The target is a NIPSNAP family containing protein from Pseudomonadota: MILEERRYTLVPGGISQYIAQYGALGRESQERHLGKMVGCFQSEVGELNQLIFLWRYESMADRETRRAALMADARFAEFRKSVRALLVQQKNCILNAVVFPEATP

The starting design is a 74-residue minibinder: SEERRRARERIADLFAALRVAEANGASDEDEDDFDGGGISASQLRRHARYRIDELLERHPELRPAFRAMLEALS

Backbone model:
Amino acid sequence: MILEERRYTLVPGGISQYIAQYGALGRESQERHLGKMVGCFQSEVGELNQLIFLWRYESMADRETRRAALMADARFAEFRKSVRALLVQQKNCILNAVVFPEATP
Amino acid sequence: SEERRRARERIADLFAALRVAEANGASDEDEDDFDGGGISASQLRRHARYRIDELLERHPELRPAFRAMLEALS
Repeated sequence: MILEERRYTLVPGGISQYIAQYGALGRESQERHLGKMVGCFQSEVGELNQLIFLWRYESMADRETRRAALMADARFAEFRKSVRALLVQQKNCILNAVVFPEATP
Repeated sequence: SEERRRARERIADLFAALRVAEANGASDEDEDDFDGGGISASQLRRHARYRIDELLERHPELRPAFRAMLEALS
């Protein structure tokens, strides 16, 4: 199991517009291909205008398969076009869980 | 060792992911992905290839297994 963090930097005022378009055009198609979103968060303090999506996959191969299907989906393509002008920067990171060793007497 | 076993599994998964991407027509020059900004989707795939090399450098005993994966595709 892996986690993907997708961090978007948006134009000032862009987060509310992005969220509205995502709910109207993007969320249904994305979750149909990727499964249930882990969470979506926006910056409260610190670097402004950040929108963070978290997704879970069984493996890197699972992610590649599901994202290929997503990127071929015409409804999701419509969403991407509707918000492209709001996006300043995007950063992706793939994370593995840390397994801590057990303490031994 | 468990570290070696985990490394083998990660190499296999990264390799399988790259094979799925190739089968779907993805390439390293695919910069038209909405994943722009600091790292594109094609850059993530290139980083996956780099990660395989790094794991094989740390676990050179896994090189024969990786070669077997490559040969199974021919």

The target site combines a helical face, including Met60, Glu64, Arg67 and Met71, with strands carrying Arg6, Tyr8, Gln90 and Ile94. Every structure and outcome here is a computed prediction, with no binding measurement behind it. Each round alters the best design so far, called the working design, and only improvements carry forward.

## Round 1: Position 24

Could Asn24His, in the binder's first helix, weaken the interaction? Unlikely; predicted binding stays similar. Neither version settles reliably on the target, so there are no contacts to compare, and Asn24 stays.

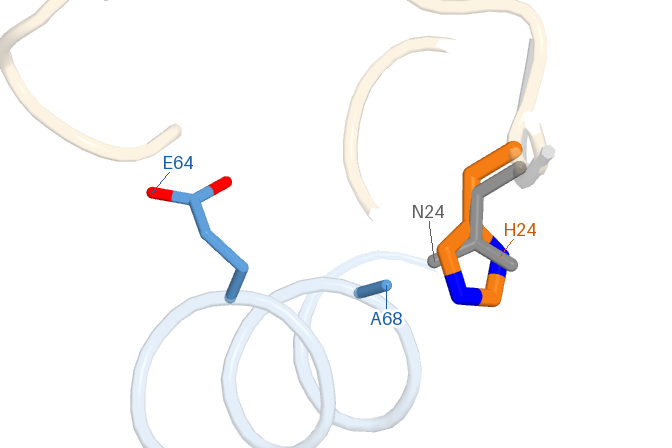
Asn24His, with the old side chain gray, the new one orange, and target Glu64 and Ala68 blue. Each close-up shows one of several predicted models, with close polar atoms joined by dashes; only those that persist from model to model count as bonds in the text.

## Round 2: Three helices

Does binding survive Val20Ile, Asp53Gly and Glu71Arg intact? Yes, it is predicted to improve, and all three join the working design. A credible pose emerges, with binder Ile20 resting against target Ala61 and Glu64. The other two, in the second and third helices, make no lasting target contact. Isoleucine's extra carbon may improve the fit, but its contribution isn't isolated.

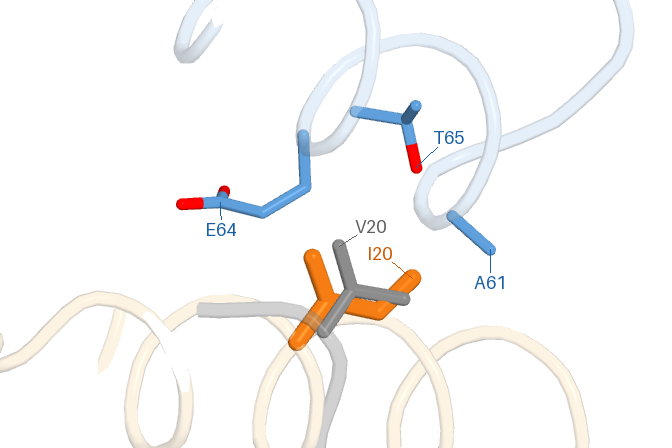
Val20Ile beside target Ala61, Glu64 and Thr65.

## Round 3: Positions 16, 34 and 39

Would Ala16Leu, Phe34Tyr and Ile39Gln make binding worse or better? Far worse, by prediction, leaving no reliable pose. In the binder's loop, Phe34 had leaned on target Leu87, and Ile39 had grazed target Gln90 and Asn92. Added polarity there may hurt, or the larger Leu16 may crowd target Ala61.

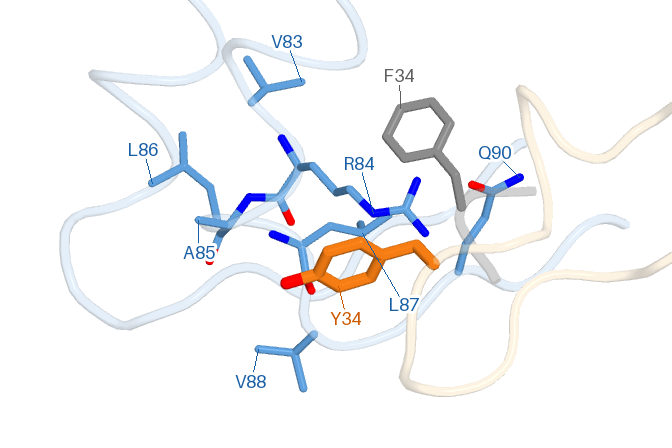
Phe34Tyr overlaid on the earlier pose, near target Arg84, Leu87 and Gln90.

## Round 4: The first two helices

How would Arg6Lys, Ile20Val, Ile52Leu and Gly53Arg in the binder change the interaction? They are expected to weaken it, and the pose becomes uncertain. Valine trims the side chain facing target Ala61 and Glu64, a plausible cost. However, binder Arg6 had brushed target Val99, and positions 52 and 53 could matter through the fold.

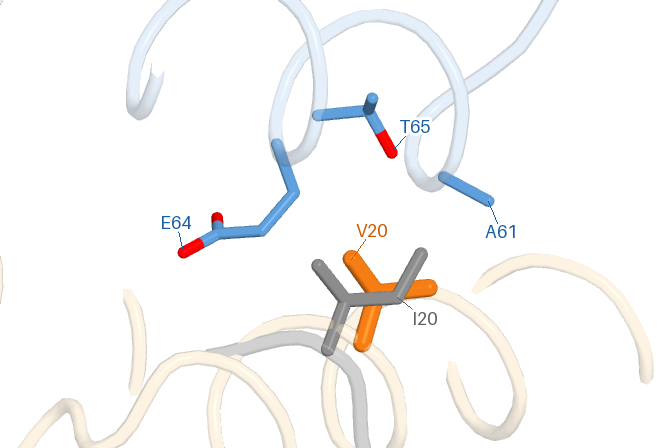
Ile20Val beside target Ala61, Glu64 and Thr65.

## Round 5: Positions 21 and 24

How would Ala21Arg and Asn24Trp change engagement with the target? They strengthen modelled engagement, and both are kept. Binder Arg21 retains alanine's packing against target Glu64 and adds a salt bridge to it, despite the like charge of target Arg63 nearby. Binder Trp24 covers target Ala68 and Met71, where asparagine only skimmed Ala68. Either substitution could supply the gain. Elsewhere, binder Ile39 gains packing with target Ile94, while binder Leu14 eases off target Met60.

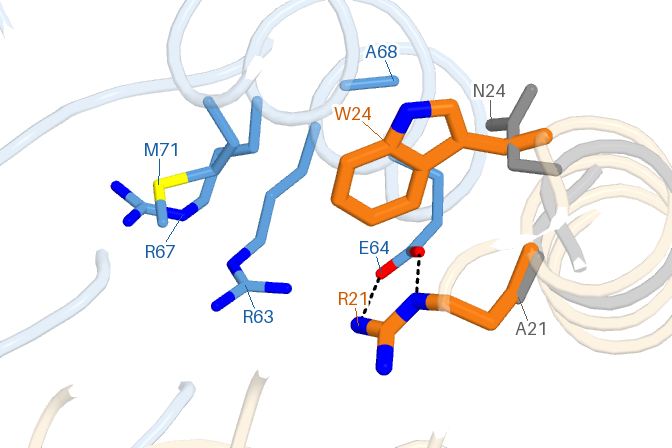
Ala21Arg and Asn24Trp with target Arg63, Glu64, Ala68 and Met71.

## Round 6: Along the first helix

Are Leu14Val, Ile20Glu and Arg21Glu positive, negative or null for predicted affinity? Strongly negative, most likely. No dependable pose remains. Binder positions 20 and 21 had both touched target Glu64, so two glutamates probably replace packing and a salt bridge with repulsion. Binder Leu14 had only grazed target Met60.

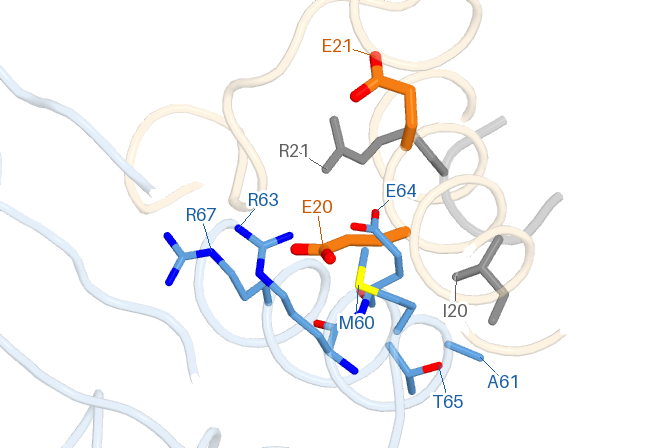
Ile20Glu and Arg21Glu overlaid on the earlier pose, near target Ala61, Arg63 and Glu64.

## Round 7: An aromatic swap

Could Trp24Phe weaken the interaction? Unlikely; computed binding is about the same, and Trp24 stays. The smaller ring loses target Met71 and just reaches Ala68, while binder Asp35 gains a hydrogen bond to target Tyr8. Either that bond compensates, or tryptophan's broad contact matters little.

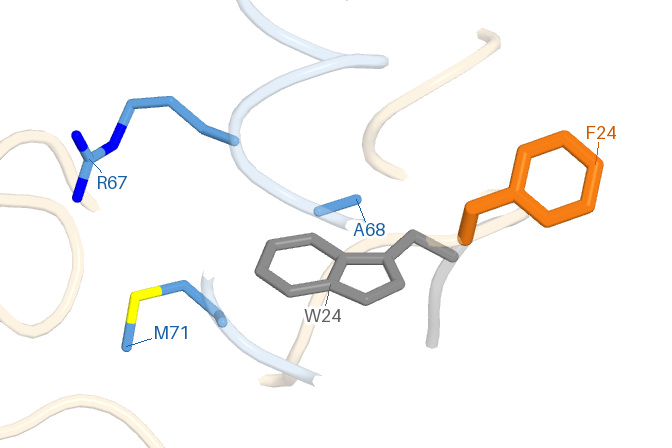
Trp24Phe beside target Arg67, Ala68 and Met71.

## Round 8: Positions 17, 21, 24 and 36

Does binding survive Ala17Tyr, Arg21Lys, Trp24Tyr and Gly36Gln intact? No, it is predicted to weaken sharply, with no clear placement. Binder Ala17 had sat against target Met60, where tyrosine may not fit, and losing Gly36 could restrict the binder's loop near target Gln90. The other two substitutions look milder but cannot be cleared.

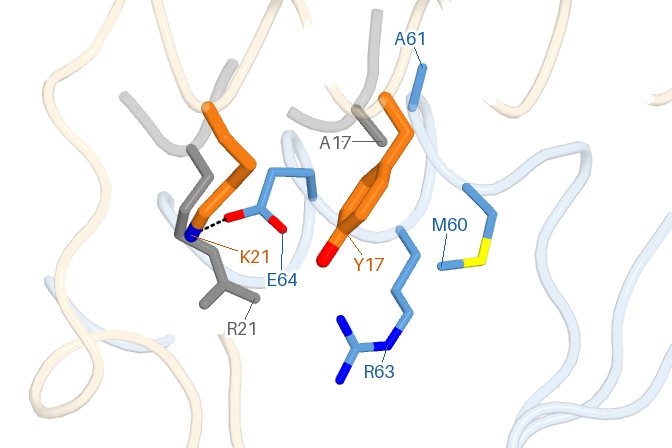
Ala17Tyr and Arg21Lys with target Met60, Ala61, Arg63 and Glu64.

## Round 9: Positions 21, 35 and 44

Would Arg21Asp, Asp35Ala and Leu44Phe make binding worse or better? Much worse in the model, which finds no convincing pose. The substitutions remove the binder's side of two salt bridges, from Arg21 to target Glu64 and from Asp35 to target Arg6. Binder Leu44 also lay against Glu64, so phenylalanine could add crowding.

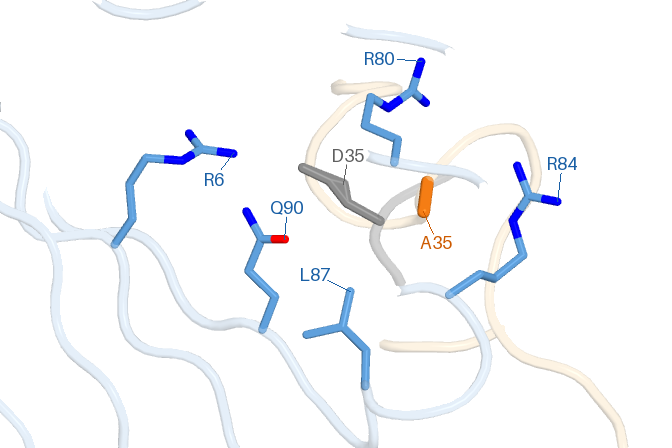
Asp35Ala with target Arg6, Arg80, Arg84 and Gln90.

## Round 10: Positions 10, 13 and 35

How would Arg10Met, Asp13Ala and Asp35Asn change the interaction? They are predicted to weaken it greatly, leaving the pose unresolved. Binder Asp13 had hydrogen-bonded to target Ser59 and the backbone of Met60 and Ala61. Aspartate suits the exposed backbone NH groups at a helix's start, which alanine cannot cap. Neutral Asn35 also forfeits the salt bridge to target Arg6, so the blame may be shared.

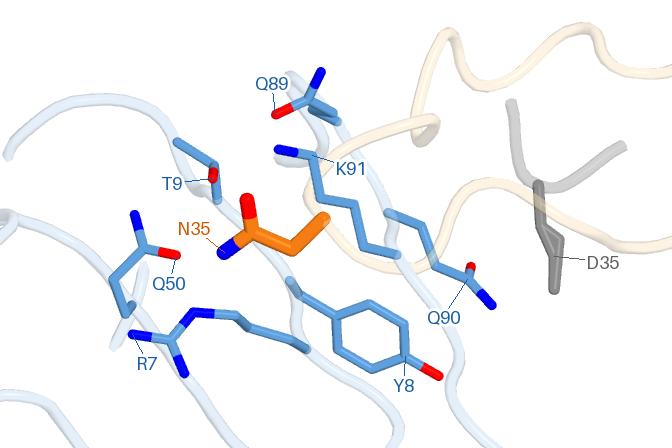
Asp35Asn overlaid on the earlier pose, near target Tyr8, Gln89 and Gln90.

## Round 11: Two adjacent pairs

What do Ala16Gly, Ala17Val, Phe34Tyr and Asp35Phe do to engagement? They weaken it, according to the prediction. Yet new contacts appear: binder Val17 reaches target Glu64 as well as Met60, binder Phe35 meets target Val88 and Gln89, and binder Gly37 forms a backbone hydrogen bond with target Asn92. These may not repay the lost salt bridge to target Arg6, and Gly16 may loosen the binder's helix.

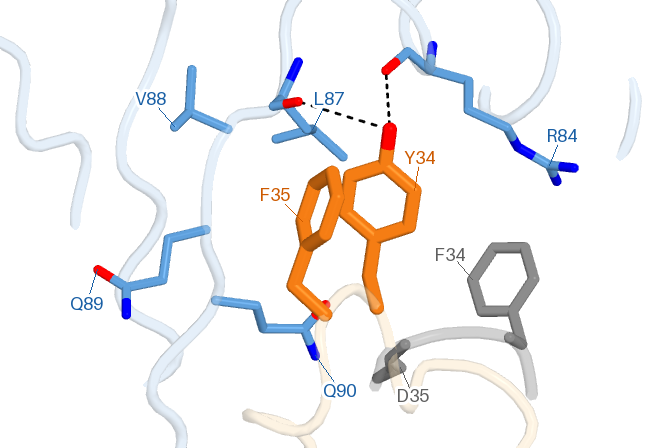
Asp35Phe and Phe34Tyr near target Leu87, Val88 and Gln89, with the old binder overlaid on the new pose.

## Round 12: Positions 14 and 34

Do Leu14Lys and Phe34Met rate as positive, negative or null for predicted affinity? Very negative, most likely, and the pose is lost. The contacts don't explain this: binder Leu14 only skimmed target Met60, and binder Phe34 has no persistent partner in this working design. Lysine might disturb the binder's own core.

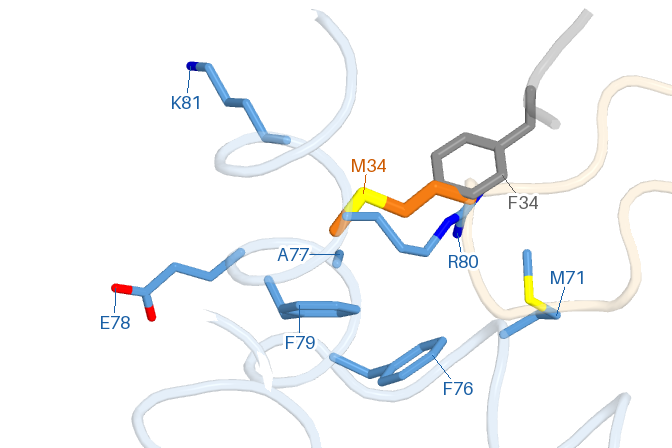
Phe34Met overlaid on the earlier pose, near target Met71, Phe76 and Arg80.

## Round 13: Positions 10, 13, 34 and 35

Could Arg10Lys, Asp13Glu, Phe34Tyr and Asp35Arg weaken the interaction? Yes, predicted binding falls steeply, with no settled pose. Binder Arg35 puts a positive charge where aspartate had paired with target Arg6, inviting repulsion. Binder Glu13 keeps its charge but may be too long for the hydrogen bonds around target Ser59.

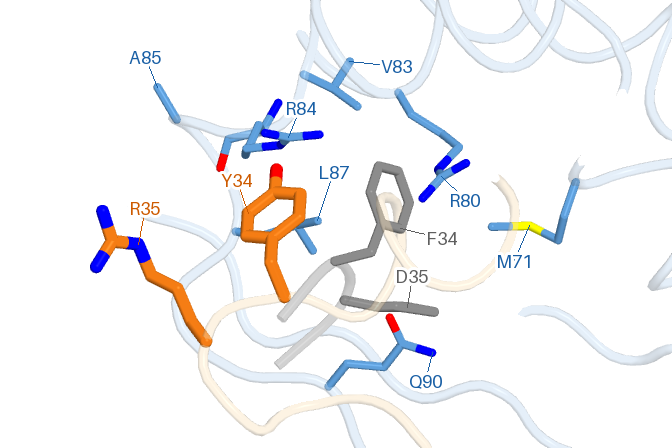
Phe34Tyr and Asp35Arg overlaid on the earlier pose, near target Arg80, Arg84 and Leu87.

## Round 14: Three amides

Does binding come through Ile20Gln, Gly36Asn and Gly38Asn intact? No, it is expected to weaken severely, and the binder has no definite placement. Glutamine makes the contact with target Ala61 and Glu64 more polar. Both binder glycines had lightly touched target Gln90, and asparagines may reshape that stretch of loop.

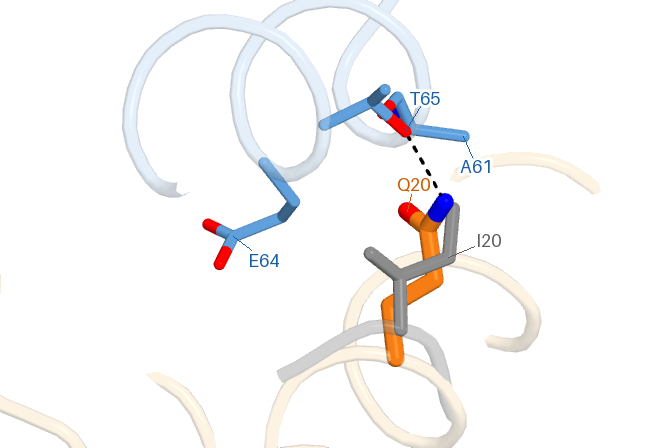
Ile20Gln beside target Ala61, Glu64 and Thr65.

## Round 15: Positions 10, 39 and 55

Would Arg10Phe, Ile39Gly and Leu55Phe leave the binder worse or better? Far worse in predicted binding, without a trustworthy pose. Glycine removes the side chain that lay against target Ile94, a likely hydrophobic loss. Binder Arg10 only brushed target Asn96 and binder Leu55 had no consistent target partner, though the phenylalanines could affect folding.

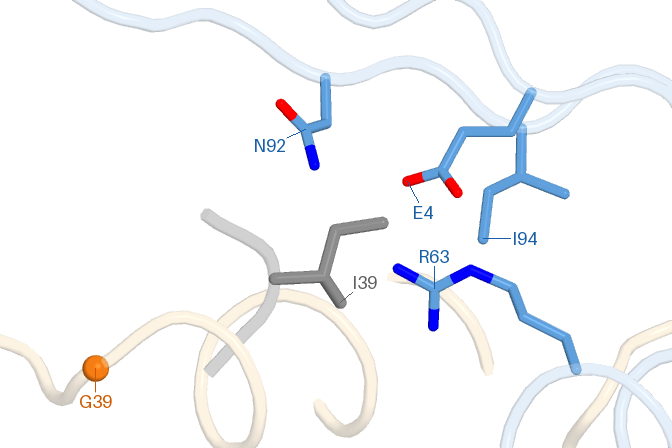
Ile39Gly overlaid on the earlier pose, near target Asn92 and Ile94.

## Round 16: Position 34

How would Phe34Val alone change the interaction? It is predicted to strengthen it, and Val34 enters the working design. Where phenylalanine found no steady partner, valine nestles against target Leu87 and Gln89. Binder Trp24 also gains packing with target Glu64 and a hydrogen bond to its backbone. The compact side chain probably lets the loop seat better.

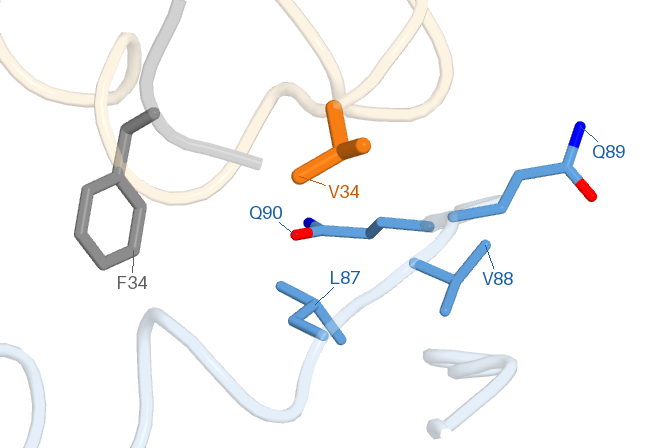
Phe34Val near target Leu87 and Gln89, with the old binder overlaid on the new pose.

## Round 17: Positions 24, 37, 38 and 72

How would Trp24His, Gly37Tyr, Gly38Leu and Ala72Ser change engagement? They strengthen computed engagement, and all four are kept. Binder position 37 trades backbone hydrogen bonds with target Gln90 and Asn92 for one with Arg63, and its tyrosine lies against target Arg67 and Met71. Binder Leu38 packs against target Arg6, Gln90 and Asn92, where glycine made only glancing contact. Binder His24 keeps just target Ala68, and binder Ser72 has no lasting contact. Fuller loop packing plausibly drives the gain, though no substitution is isolated.

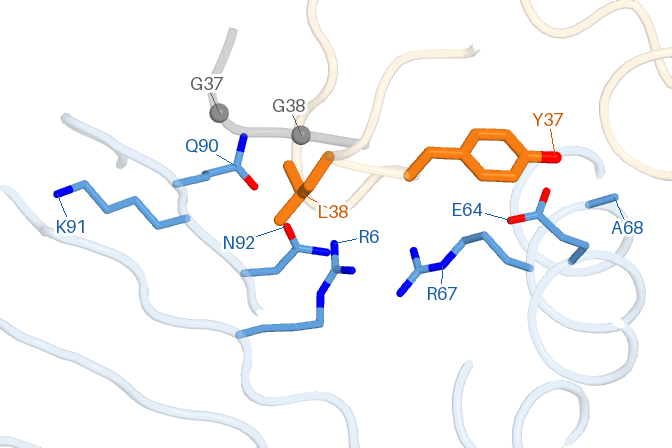
Gly37Tyr and Gly38Leu near target Arg6, Arg67, Gln90 and Asn92, with the old binder overlaid on the new pose.

## What this target wants

The best design comes from round 17, with a confidently modelled interface and far better predicted binding than the start: SEERRRARERIADLFAALRIREAHGASDEDEDDVDGYLISASQLRRHARYRIGELLERHPELRPAFRAMLRSLS

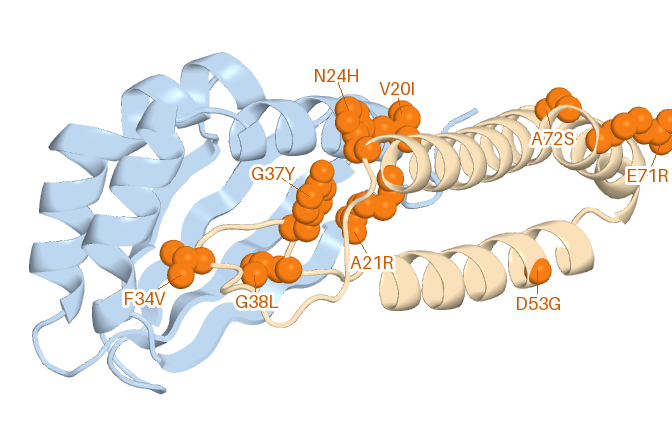
The final complex, with the target pale blue, the binder pale orange, and side chains that differ from the start as orange spheres.

On the binder's first helix, the predictions favor Asp13 to cap the target helix at Ser59 to Ala61, a small Ala17 against target Met60, and hydrophobic Ile20 with positive Arg21 around target Glu64. Binder position 24 accepts several rings near target Ala68.

In the binder's loop, they favor compact Val34 against target Arg80, Arg84 and Leu87, the only gain traced to a single substitution. Acidic side chains suit the target's arginines: binder Asp32 pairs with target Arg84, while binder Asp35 bridges target Arg6 and Arg67 and hydrogen-bonds to target Tyr8, Tyr18 and Gln30. The binder's aromatic Tyr37 and aliphatic Leu38 and Ile39 then cover the target from Met71 across to Ile94.

The predictions disfavor replacing the binder's aspartates at 13 and 35, putting acids near target Glu64, adding polarity at binder positions 14 or 20, placing a large ring at 17, or removing the hydrophobic side chain at 39. Each of these warnings is an inference from substitutions made in combination.